# Side-chain replacements in an antibody Fv against a pentapeptide repeat protein

The target is a pentapeptide repeat protein from Nocardia tenerifensis.

Target sequence: MDGTDLTSANLAGANLCHASLIGALLTGSNLAAADFTGADLSDADLTDAVIAGAHWGEIKYSVNTKWPSGFRPPVSR

Starting Fv, with heavy chain (HC) and light chain (LC) each numbered sequentially: VH: EVQLVESGGGLVQPGGSLRLSCAASGFTFSKYGMSWVRQAPGKGLEWVASIDPYDGSTDYADSVKGRFTISADTSKNTAYLQMNSLRAEDTAVYYCARVEKGLQVFGLWGQGTLVTVSS VL: DIQMTQSPSSLSASVGDRVTITCRASQDIEAYLAWYQQKPGKAPKLLIYSADELLSGVPSRFSGSGSGTDFTLTISSLQPEDFATYYCQQTEETPWTFGQGTKVEIK

The predicted pose of the binder on its target:
């Protein structure tokens, strides 16, 4: 799903585990309760997305990944 | 080209005021945070203030609270730092920096503008 | 507030040397740490985020490590263009705080 335009899409509860979302446009989308476990969000744009209850285990992202205001992506080791 | 350009620095007397501007180009302003970080001559870096242009939220270092006000005009892609009641210890090069939201790192910096507070 | 303490304050090294700079946080910051390089007369630039993630375009001789309170920036083979002052920054919470800096000089 790299580079896919999902702007304002309703993805509530979606299973996105291990998805390749590199450069995906998720601006303003509904991601509530979506599962991103193991997903690659490098360069993705989640600006203004609704993320309450979403799962972020073992995600990959880059400095260019854009996050909603107030969200702090996990750092893992 | 992606850049930040500061302006408005200069010499001011203690108790005086200055307004700094940071003009942004080459990126969508509302998708990032903006910060001012200063560096006194020969010293390290000190964060001063941040704003999220999307929701208008701000934060300040204790050393400047009540004296400095950060603001942003998204229609002009410009951040501002209004500095009031200036003191000698405010003398520094003032950098504006683009904040990579979430990570809260300063991914892009301007060239800096010098503020000197002296009689 | 989280204080960041860098060590050493300065060092001198030869081209080709392995250089190690440490940064200690006054409390657990997980891996919310960045490293910056600043050359004289220039603005800082970001090298590393999340303690060990190298920014695209930064030479691979730079690396970061650590979590919790103790962090390290390593330059595996020092080059003449690497003389600069290096700063760590915690990204855990406001106020955003920097280490005092480490000046790296070429012998």
């Amino acid at each position: 799903m790299d580079g896919t335009d999902l702007t304002s899409a309703n993805l509530a509860g979606a299973n996105l585990c291990h998805a390749s979302l590199i450069g995906a446009l998720l601006t303003g989308s509904n991601l509530a309760a979506a599962d991103f476990t193991g997903a690659d969000l490098s360069d993705a744009d989640l600006t203004d997305a609704v993320i309450a209850g979403a799962h972020w285990g073992e995600i990959k992202y880059s400095v260019n990944t854009k996050w909603p205001s107030g969200f702090r992506p996990p750092v893992s080791r | 080209e992606v850049q930040l350009v500061e302006s408005g620095g200069g010499l001011v007397q203690p108790g005086g005021s200055l307004r700094l501007s940071c003009a942004a180009s080459g990126f969508t302003f509302s998708k990032y945070g903006m910060s001012w970080v200063r560096q006194a001559p020969g010293k390290g870096l000190e964060w001063v203030a941040s704003i999220d242009p999307y929701d208008g939220s701000t934060d300040y270092a204790d050393s400047v609270k009540g004296r400095f006000t950060i603001s942003a005009d998204t229609s002009k892609n410009t951040a501002y730092l209004q500095m009031n009641s200036l003191r000698a210890e405010d003398t520094a090069v003032y950098y504006c920096a683009r904040v990579e939201k979430g990570l809260q790192v300063f991914g892009l910096w301007g060239q800096g503008t010098l503020v000197t507070v002296s009689s | 507030d989280i204080q960041m303490t860098q060590s050493p304050s300065s060092l001198s090294a030869s081209v080709g040397d392995r250089v190690t700079i440490t940064c200690r946080a006054s409390q657990d910051i997980e891996a919310y740490l960045a490293w910056y390089q600043q050359k004289p007369g220039k603005a800082p630039k970001l090298l590393i985020y999340s303690a060990d993630e190298l920014l695209s375009g930064v030479p691979s001789r730079f690396s970061g490590s650590g979590s919790g309170t103790d962090f390290t920036l390593t330059i595996s083979s020092l080059q003449p263009e690497d003389f600069a002052t290096y700063y760590c920054q915690q990204t855990e919470e406001t106020p955003w705080t920097f280490g005092q800096g480490t000046k790296v000089e070429i012998k």

All structures here are computed, so every effect on binding is a prediction rather than a measurement.

## HC Gly102 to Asp

HC Gly102, in CDR-H3, lies lightly against target Trp67, Phe71, Arg72 and Pro73. With Asp here, computed binding goes down sharply, and no reliable complex emerges. This mostly nonpolar patch probably has little room for a side chain, particularly a charged one.

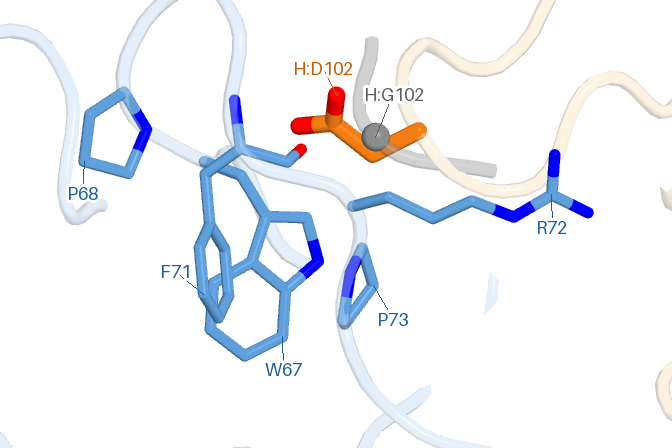
HC Gly102 to Asp near target Trp67, Phe71, Arg72 and Pro73, with the old residue gray, the new one orange and the target blue. Each close-up shows one of several predicted models, with close polar atoms joined by dashes; a bond that most other predictions lack is treated as absent in the text.

## HC Leu103 to Met

HC Leu103, also in CDR-H3, rests on target Tyr61 and Val63. The Met variant is predicted to bind more weakly, and its placement is uncertain. Branched Leu may fill this surface better than flexible Met.

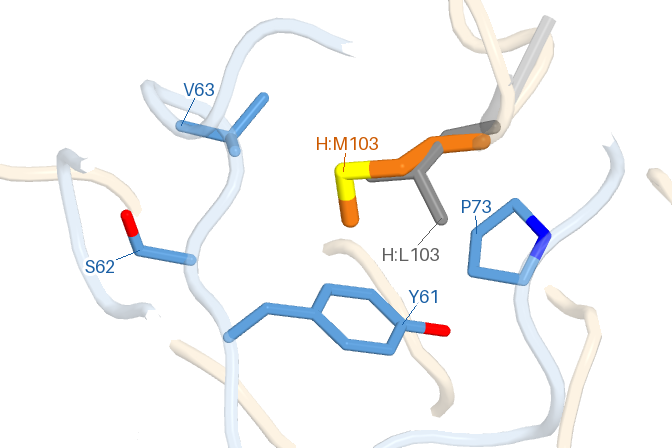
HC Leu103 to Met beside target Tyr61, Val63 and Pro73.

## HC Asp52 to Thr, HC Val105 to Ile, LC Tyr49 to Val, LC Glu92 to Tyr

HC Asp52 hydrogen-bonds to target Ser69, and HC Val105 grazes target Val63. Framework residue LC Tyr49 covers target Ser62 and Val63 and bonds to the Val63 backbone, while LC Glu92 forms a salt bridge with target Arg72. The modelled interaction gets much weaker, with no dependable binding geometry. Several polar partners change together, so no single replacement can be blamed.

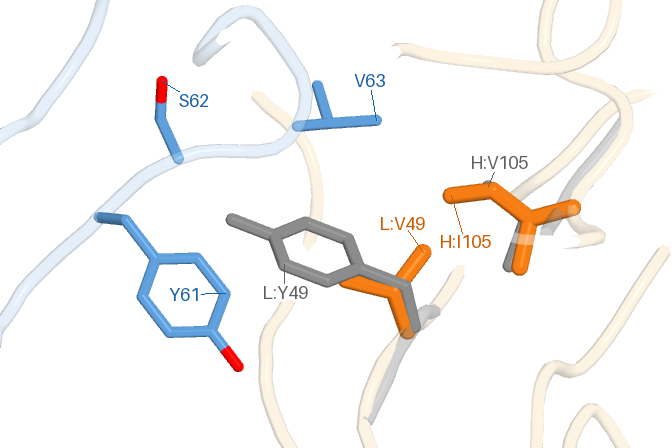
LC Tyr49 to Val and HC Val105 to Ile, laid onto the parent's pose near target Tyr61, Ser62 and Val63.

## HC Asp55 to Asn, HC Gly102 to Trp, LC Tyr49 to Phe, LC Ala51 to Asn

HC Asp55 brushes target Ser69, and LC Ala51 has no steady partner. HC Gly102 borders target Trp67, and LC Tyr49 bonds to the target Val63 backbone. Predicted binding is far weaker, and the complex is poorly defined. Crowding by Trp and loss of the Tyr hydroxyl are plausible causes, though neither is isolated.

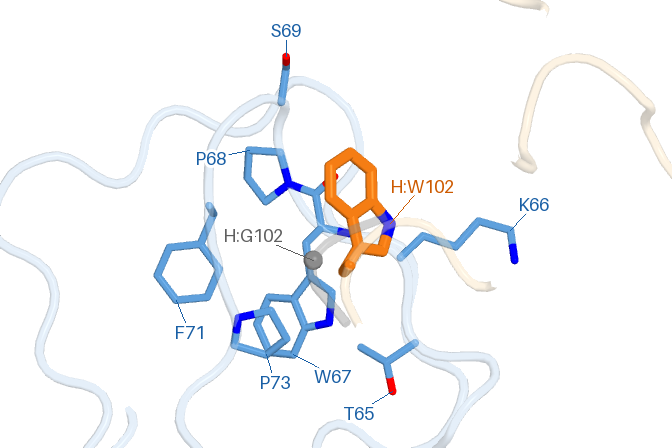
HC Gly102 to Trp among target Lys66, Trp67, Phe71 and Pro73.

## HC Tyr32 to His, LC Tyr49 to Gly, LC Ser50 to Asn, LC Thr91 to Glu

HC Tyr32 leans on target Lys66, and LC Tyr49 on target Ser62 and Val63. LC Ser50 only skims target Tyr61 and Val75, as LC Thr91 does target Arg72. Together the replacements are expected to hurt badly, leaving no trustworthy pose. Removing the LC Tyr49 ring may open a gap, but the other changes could also contribute.

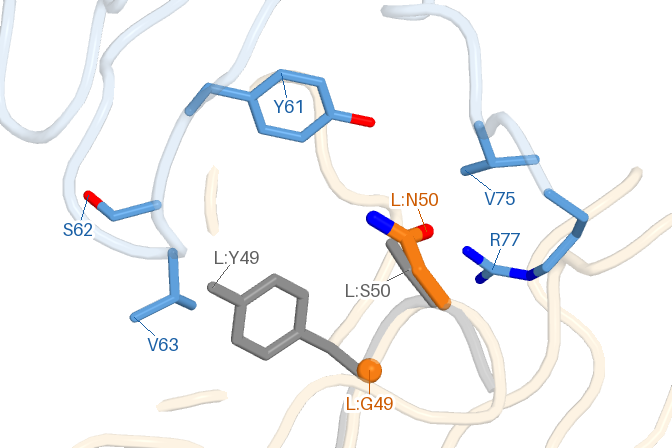
LC Tyr49 to Gly and LC Ser50 to Asn, laid onto the parent's pose near target Tyr61, Val63 and Val75.

## LC Glu92 to Asp

LC Glu92, in CDR-L3, holds target Arg72 through a salt bridge and a backbone hydrogen bond. With Asp, computed binding goes up, and this variant becomes the parent sequence. Both interactions persist, so the contacts do not explain the gain. The shorter acid may give up less flexibility on pairing.

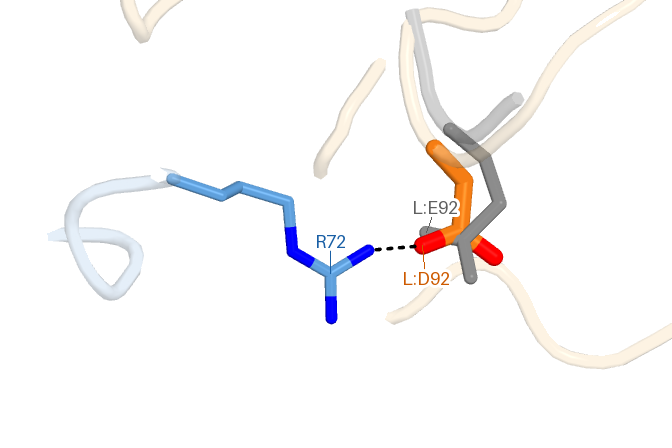
LC Glu92 to Asp next to target Arg72.

## LC Ser50 to Arg

LC Ser50, in CDR-L2, makes only glancing contact with target Tyr61, Val75 and Arg77. The Arg variant is predicted to bind more tightly and is carried forward.

LC Arg50 lies against all three residues and hydrogen-bonds to target Tyr61 and the backbone of target Pro74 and Val75. Elsewhere, HC Gly102 and HC Gln104 engage target Arg72, and LC Glu30 meets target Val75. The LC Asp92 salt bridge and the contact of HC Leu103 with target Val63 drop out. Arg's reach and hydrogen-bond donors apparently outweigh these losses and the like charge of nearby target Arg77.

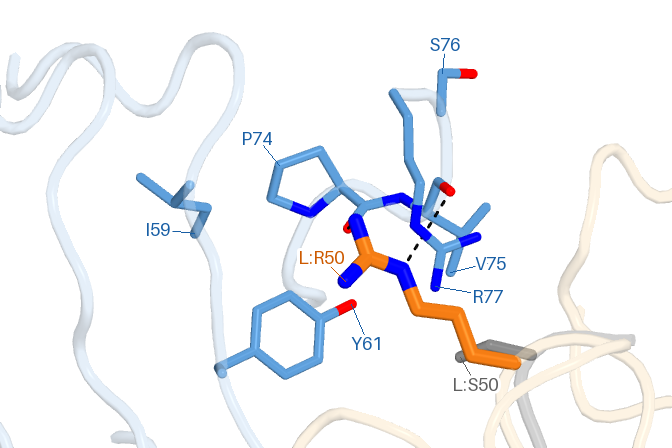
LC Ser50 to Arg among target Tyr61, Pro74, Val75 and Arg77.

## HC Lys31 to Arg, HC Tyr32 to Leu, HC Gly102 to His, LC Tyr49 to His

HC Lys31 pairs with target Asp45 and touches target Thr47 and Lys66, and HC Tyr32 hydrogen-bonds to that same lysine. The HC Gly102 backbone bonds to target Arg72, and LC Tyr49 covers target Ser62 and Val63. Computed binding goes down steeply, with no settled arrangement. A ring at HC position 102 may again crowd the target, although its effect cannot be separated from the rest.

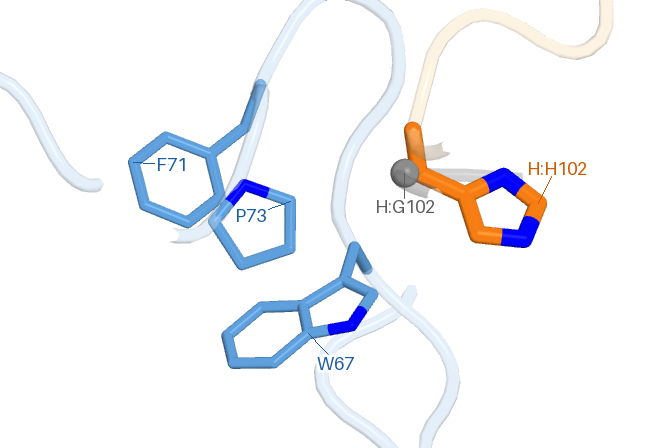
HC Gly102 to His facing target Trp67, Phe71 and Pro73.

## HC Val105 to Gln

HC Val105, in CDR-H3, sits at the fringe of target Val63. Gln makes the modelled interaction much weaker and the pose unreliable. So light a contact hardly explains the loss; Val may instead support the loop's shape.

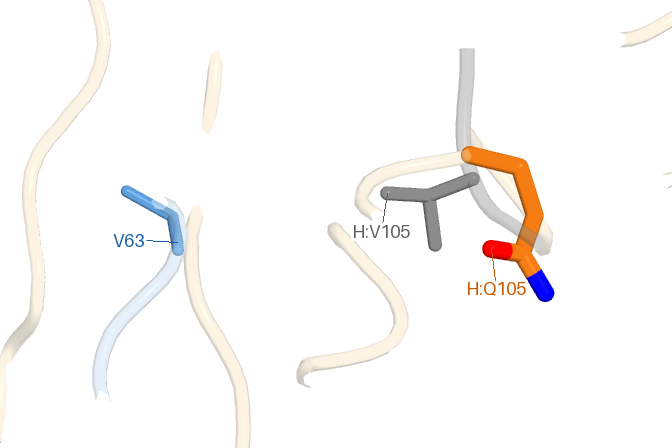
HC Val105 to Gln near target Val63.

## HC Asp52 to Asn

HC Asp52, in CDR-H2, hydrogen-bonds to target Ser69. Predicted binding is far weaker with Asn, and the Fv finds no well-defined position. Asn is similar in size, which suggests that the charge or hydrogen-bond accepting ability of the carboxylate matters.

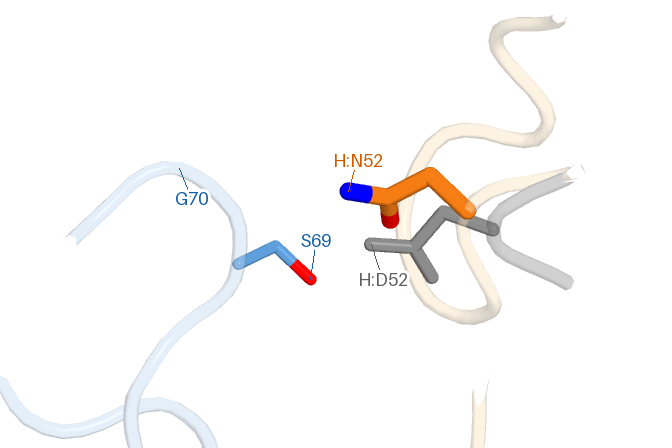
HC Asp52 to Asn, laid onto the parent's pose beside target Ser69 and Gly70.

## HC Lys101 to Ser

HC Lys101, in CDR-H3, also hydrogen-bonds to target Ser69. Ser leaves computed binding about the same, and the parent sequence is kept. HC Ser101 instead contacts target Lys66 and bonds to the backbone of target Trp67. HC Tyr54 gains contact with target Ser69 but loses its bond to target Asp48, and HC Gln104 leaves target Arg72. These exchanges seem to cancel.

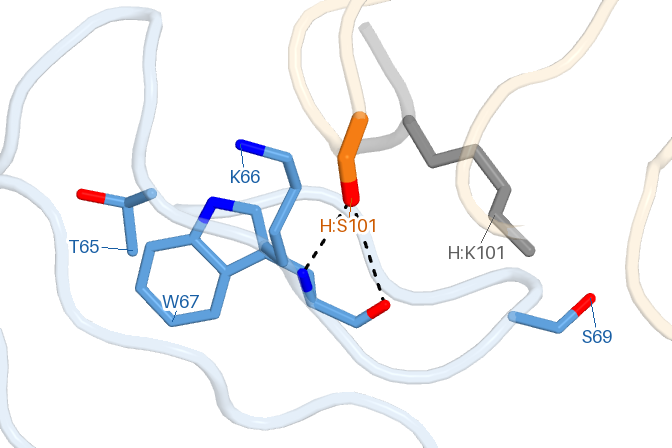
HC Lys101 to Ser near target Lys66, Trp67 and Ser69.

## HC Leu103 to Pro, LC Ala31 to Tyr, LC Arg50 to Ser, LC Asp52 to Ser

HC Leu103 now rests on target Tyr61 and Pro73, and LC Ala31 on target Val75. LC Arg50 bridges target Tyr61 and the Pro74–Val75 backbone, while LC Asp52 pairs with target Arg77. This variant is predicted to bind much more weakly, and its pose is unresolved. It undoes the earlier gain at LC position 50 and removes a salt bridge partner, and Pro may also distort CDR-H3.

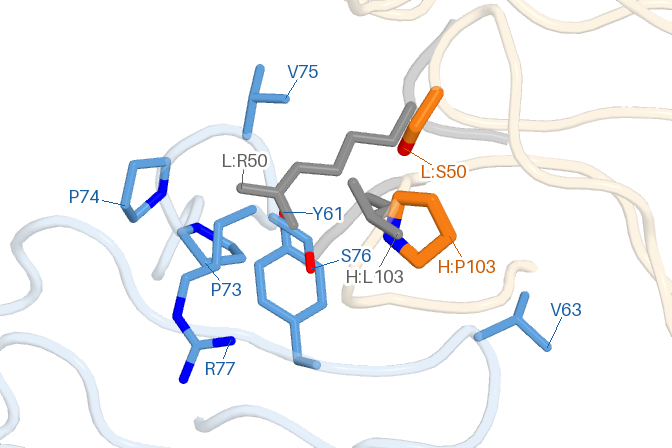
LC Arg50 to Ser and HC Leu103 to Pro beside target Tyr61, Pro73, Val75 and Arg77.

## HC Tyr54 to Ser

HC Tyr54, in CDR-H2, lies against target Asp48 and hydrogen-bonds to it. Predicted binding is essentially unchanged with Ser, so the parent sequence stays. HC Ser54 bonds to target Ser69 instead, and HC Gln104 loses contact with target Arg72. The link to target Asp48 appears replaceable.

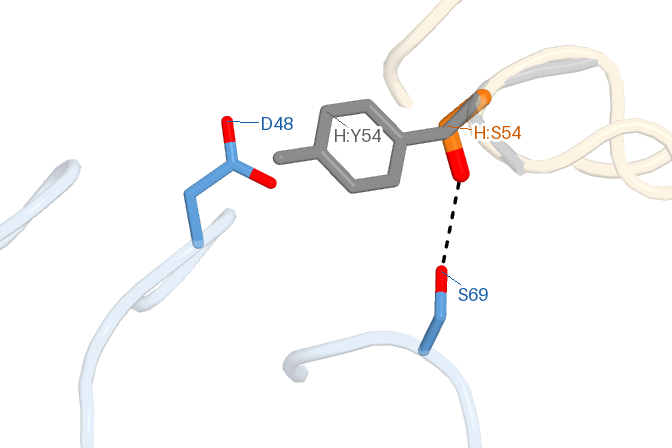
HC Tyr54 to Ser with target Asp48 and Ser69.

## LC Arg50 to Tyr

LC Arg50 hydrogen-bonds to target Tyr61 and the backbone of target Pro74 and Val75. Tyr is expected to hurt severely, and no credible complex results. A rigid ring with one hydroxyl probably cannot reproduce the reach and bonding of Arg.

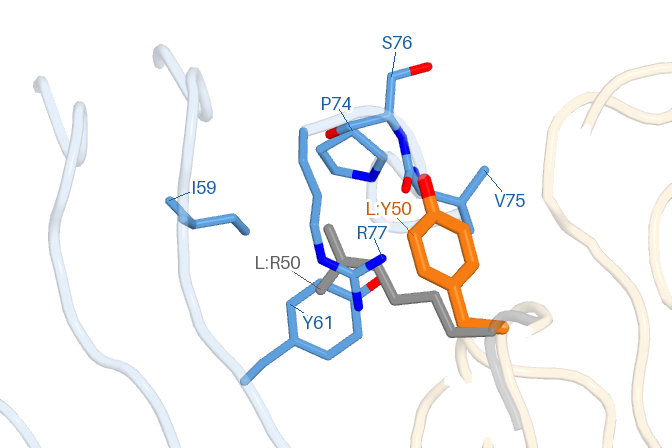
LC Arg50 to Tyr, laid onto the parent's pose near target Tyr61, Pro74, Val75 and Arg77.

## LC Tyr32 to Pro

LC Tyr32, in CDR-L1, lies against target Arg72 and Val75 and bonds to the backbone of target Pro73. With Pro, the modelled interaction gets far weaker and the docking is uncertain. Pro lacks both the aromatic surface and the hydroxyl, and it may also bend the loop.

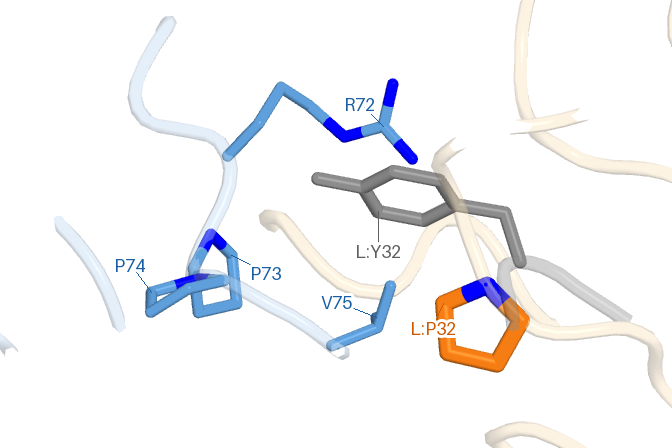
LC Tyr32 to Pro, laid onto the parent's pose beside target Arg72, Pro73 and Val75.

## LC Arg50 to Gln

Besides bonding to target Tyr61 and the Pro74–Val75 backbone, LC Arg50 sits close to the positive charge of target Arg77. Computed binding goes down sharply with Gln.

LC Gln50 keeps the bond to target Tyr61 and still touches Tyr61 and Val75, but misses the backbone and Arg77. The neighboring contacts that came with Arg disappear, while the LC Asp92 salt bridge and the HC Leu103 contact with target Val63 return. Reaching the target backbone therefore seems to matter more than avoiding like charges.

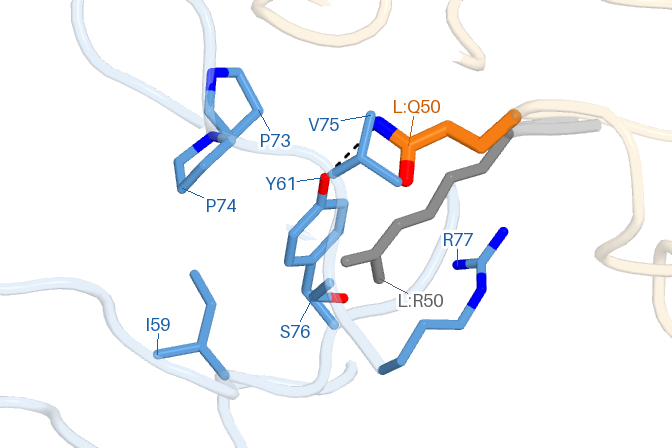
LC Arg50 to Gln among target Tyr61, Pro74, Val75 and Arg77.

## HC Pro53 to Ile, HC Tyr54 to Ser, HC Lys101 to Ser, LC Ala31 to Gly

HC Pro53 has no steady target partner. HC Tyr54 bonds to target Asp48, HC Lys101 bonds to target Ser69, and LC Ala31 touches target Val75. Predicted binding is stronger, and all four replacements are kept.

HC Ser101 contacts target Lys66 and bonds to the Trp67 backbone. HC Ile53 has no steady contact, while HC Ser54 and LC Gly31 only graze target Ser69 and Val75, respectively. New hydrogen bonds join HC Asp55 to target Ser69 and LC Arg50 to the target Ile59 backbone, while HC Gln104 and LC Glu30 lose their contacts. Each Ser replacement is neutral alone, so the gain may come from their combination or from the other two changes, perhaps by letting the loops settle differently.

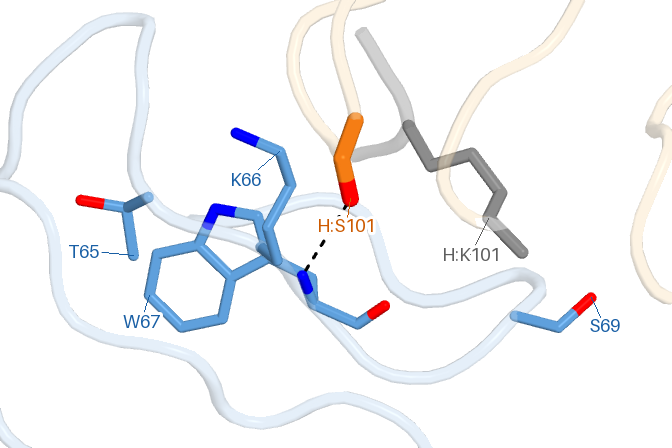
HC Lys101 to Ser near target Thr65, Lys66, Trp67 and Ser69.

## The best design and what the target favors

The best design combines HC Ile53, Ser54 and Ser101 with LC Gly31, Arg50 and Asp92. It is predicted to bind much more tightly than the starting Fv, and its interface is modelled with confidence.

Final sequence: VH: EVQLVESGGGLVQPGGSLRLSCAASGFTFSKYGMSWVRQAPGKGLEWVASIDISDGSTDYADSVKGRFTISADTSKNTAYLQMNSLRAEDTAVYYCARVESGLQVFGLWGQGTLVTVSS VL: DIQMTQSPSSLSASVGDRVTITCRASQDIEGYLAWYQQKPGKAPKLLIYRADELLSGVPSRFSGSGSGTDFTLTISSLQPEDFATYYCQQTDETPWTFGQGTKVEIK

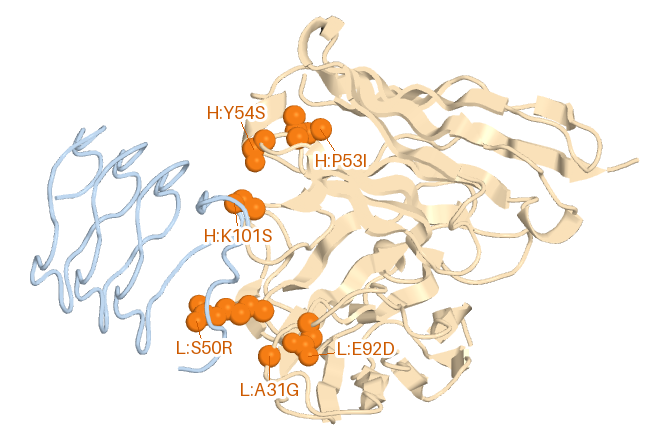
The final complex, with the target pale blue, the binder pale orange and side chains that differ from the start as orange spheres.

The predictions favor a binder that grips the target's C-terminal loops. LC position 50 is best served by Arg, which reaches target Tyr61 and the backbone of target Ile59, Pro74 and Val75. Acidic LC Asp52 and Glu53 pair with neighboring target Arg77 and may offset the like charges. Target Arg72 is met by a short acid at LC position 92 and by LC Tyr32, which also bonds to the target Pro73 backbone.

On the heavy chain, the predictions favor Asp52 facing target Ser69, Leu103 against target Tyr61 and Pro73, Gly at position 102 and Val at position 105. HC positions 54 and 101 tolerate a small Ser. LC Tyr49 on target Val63, HC Tyr32 on target Lys66 and HC Lys31 opposite target Asp45 look worth keeping, although they are only ever replaced alongside other residues.

The changes to avoid are an added side chain at HC position 102, a neutral amide at HC position 52 or 105, Met at HC position 103, Pro at LC position 32, and Tyr or Gln in place of LC Arg50.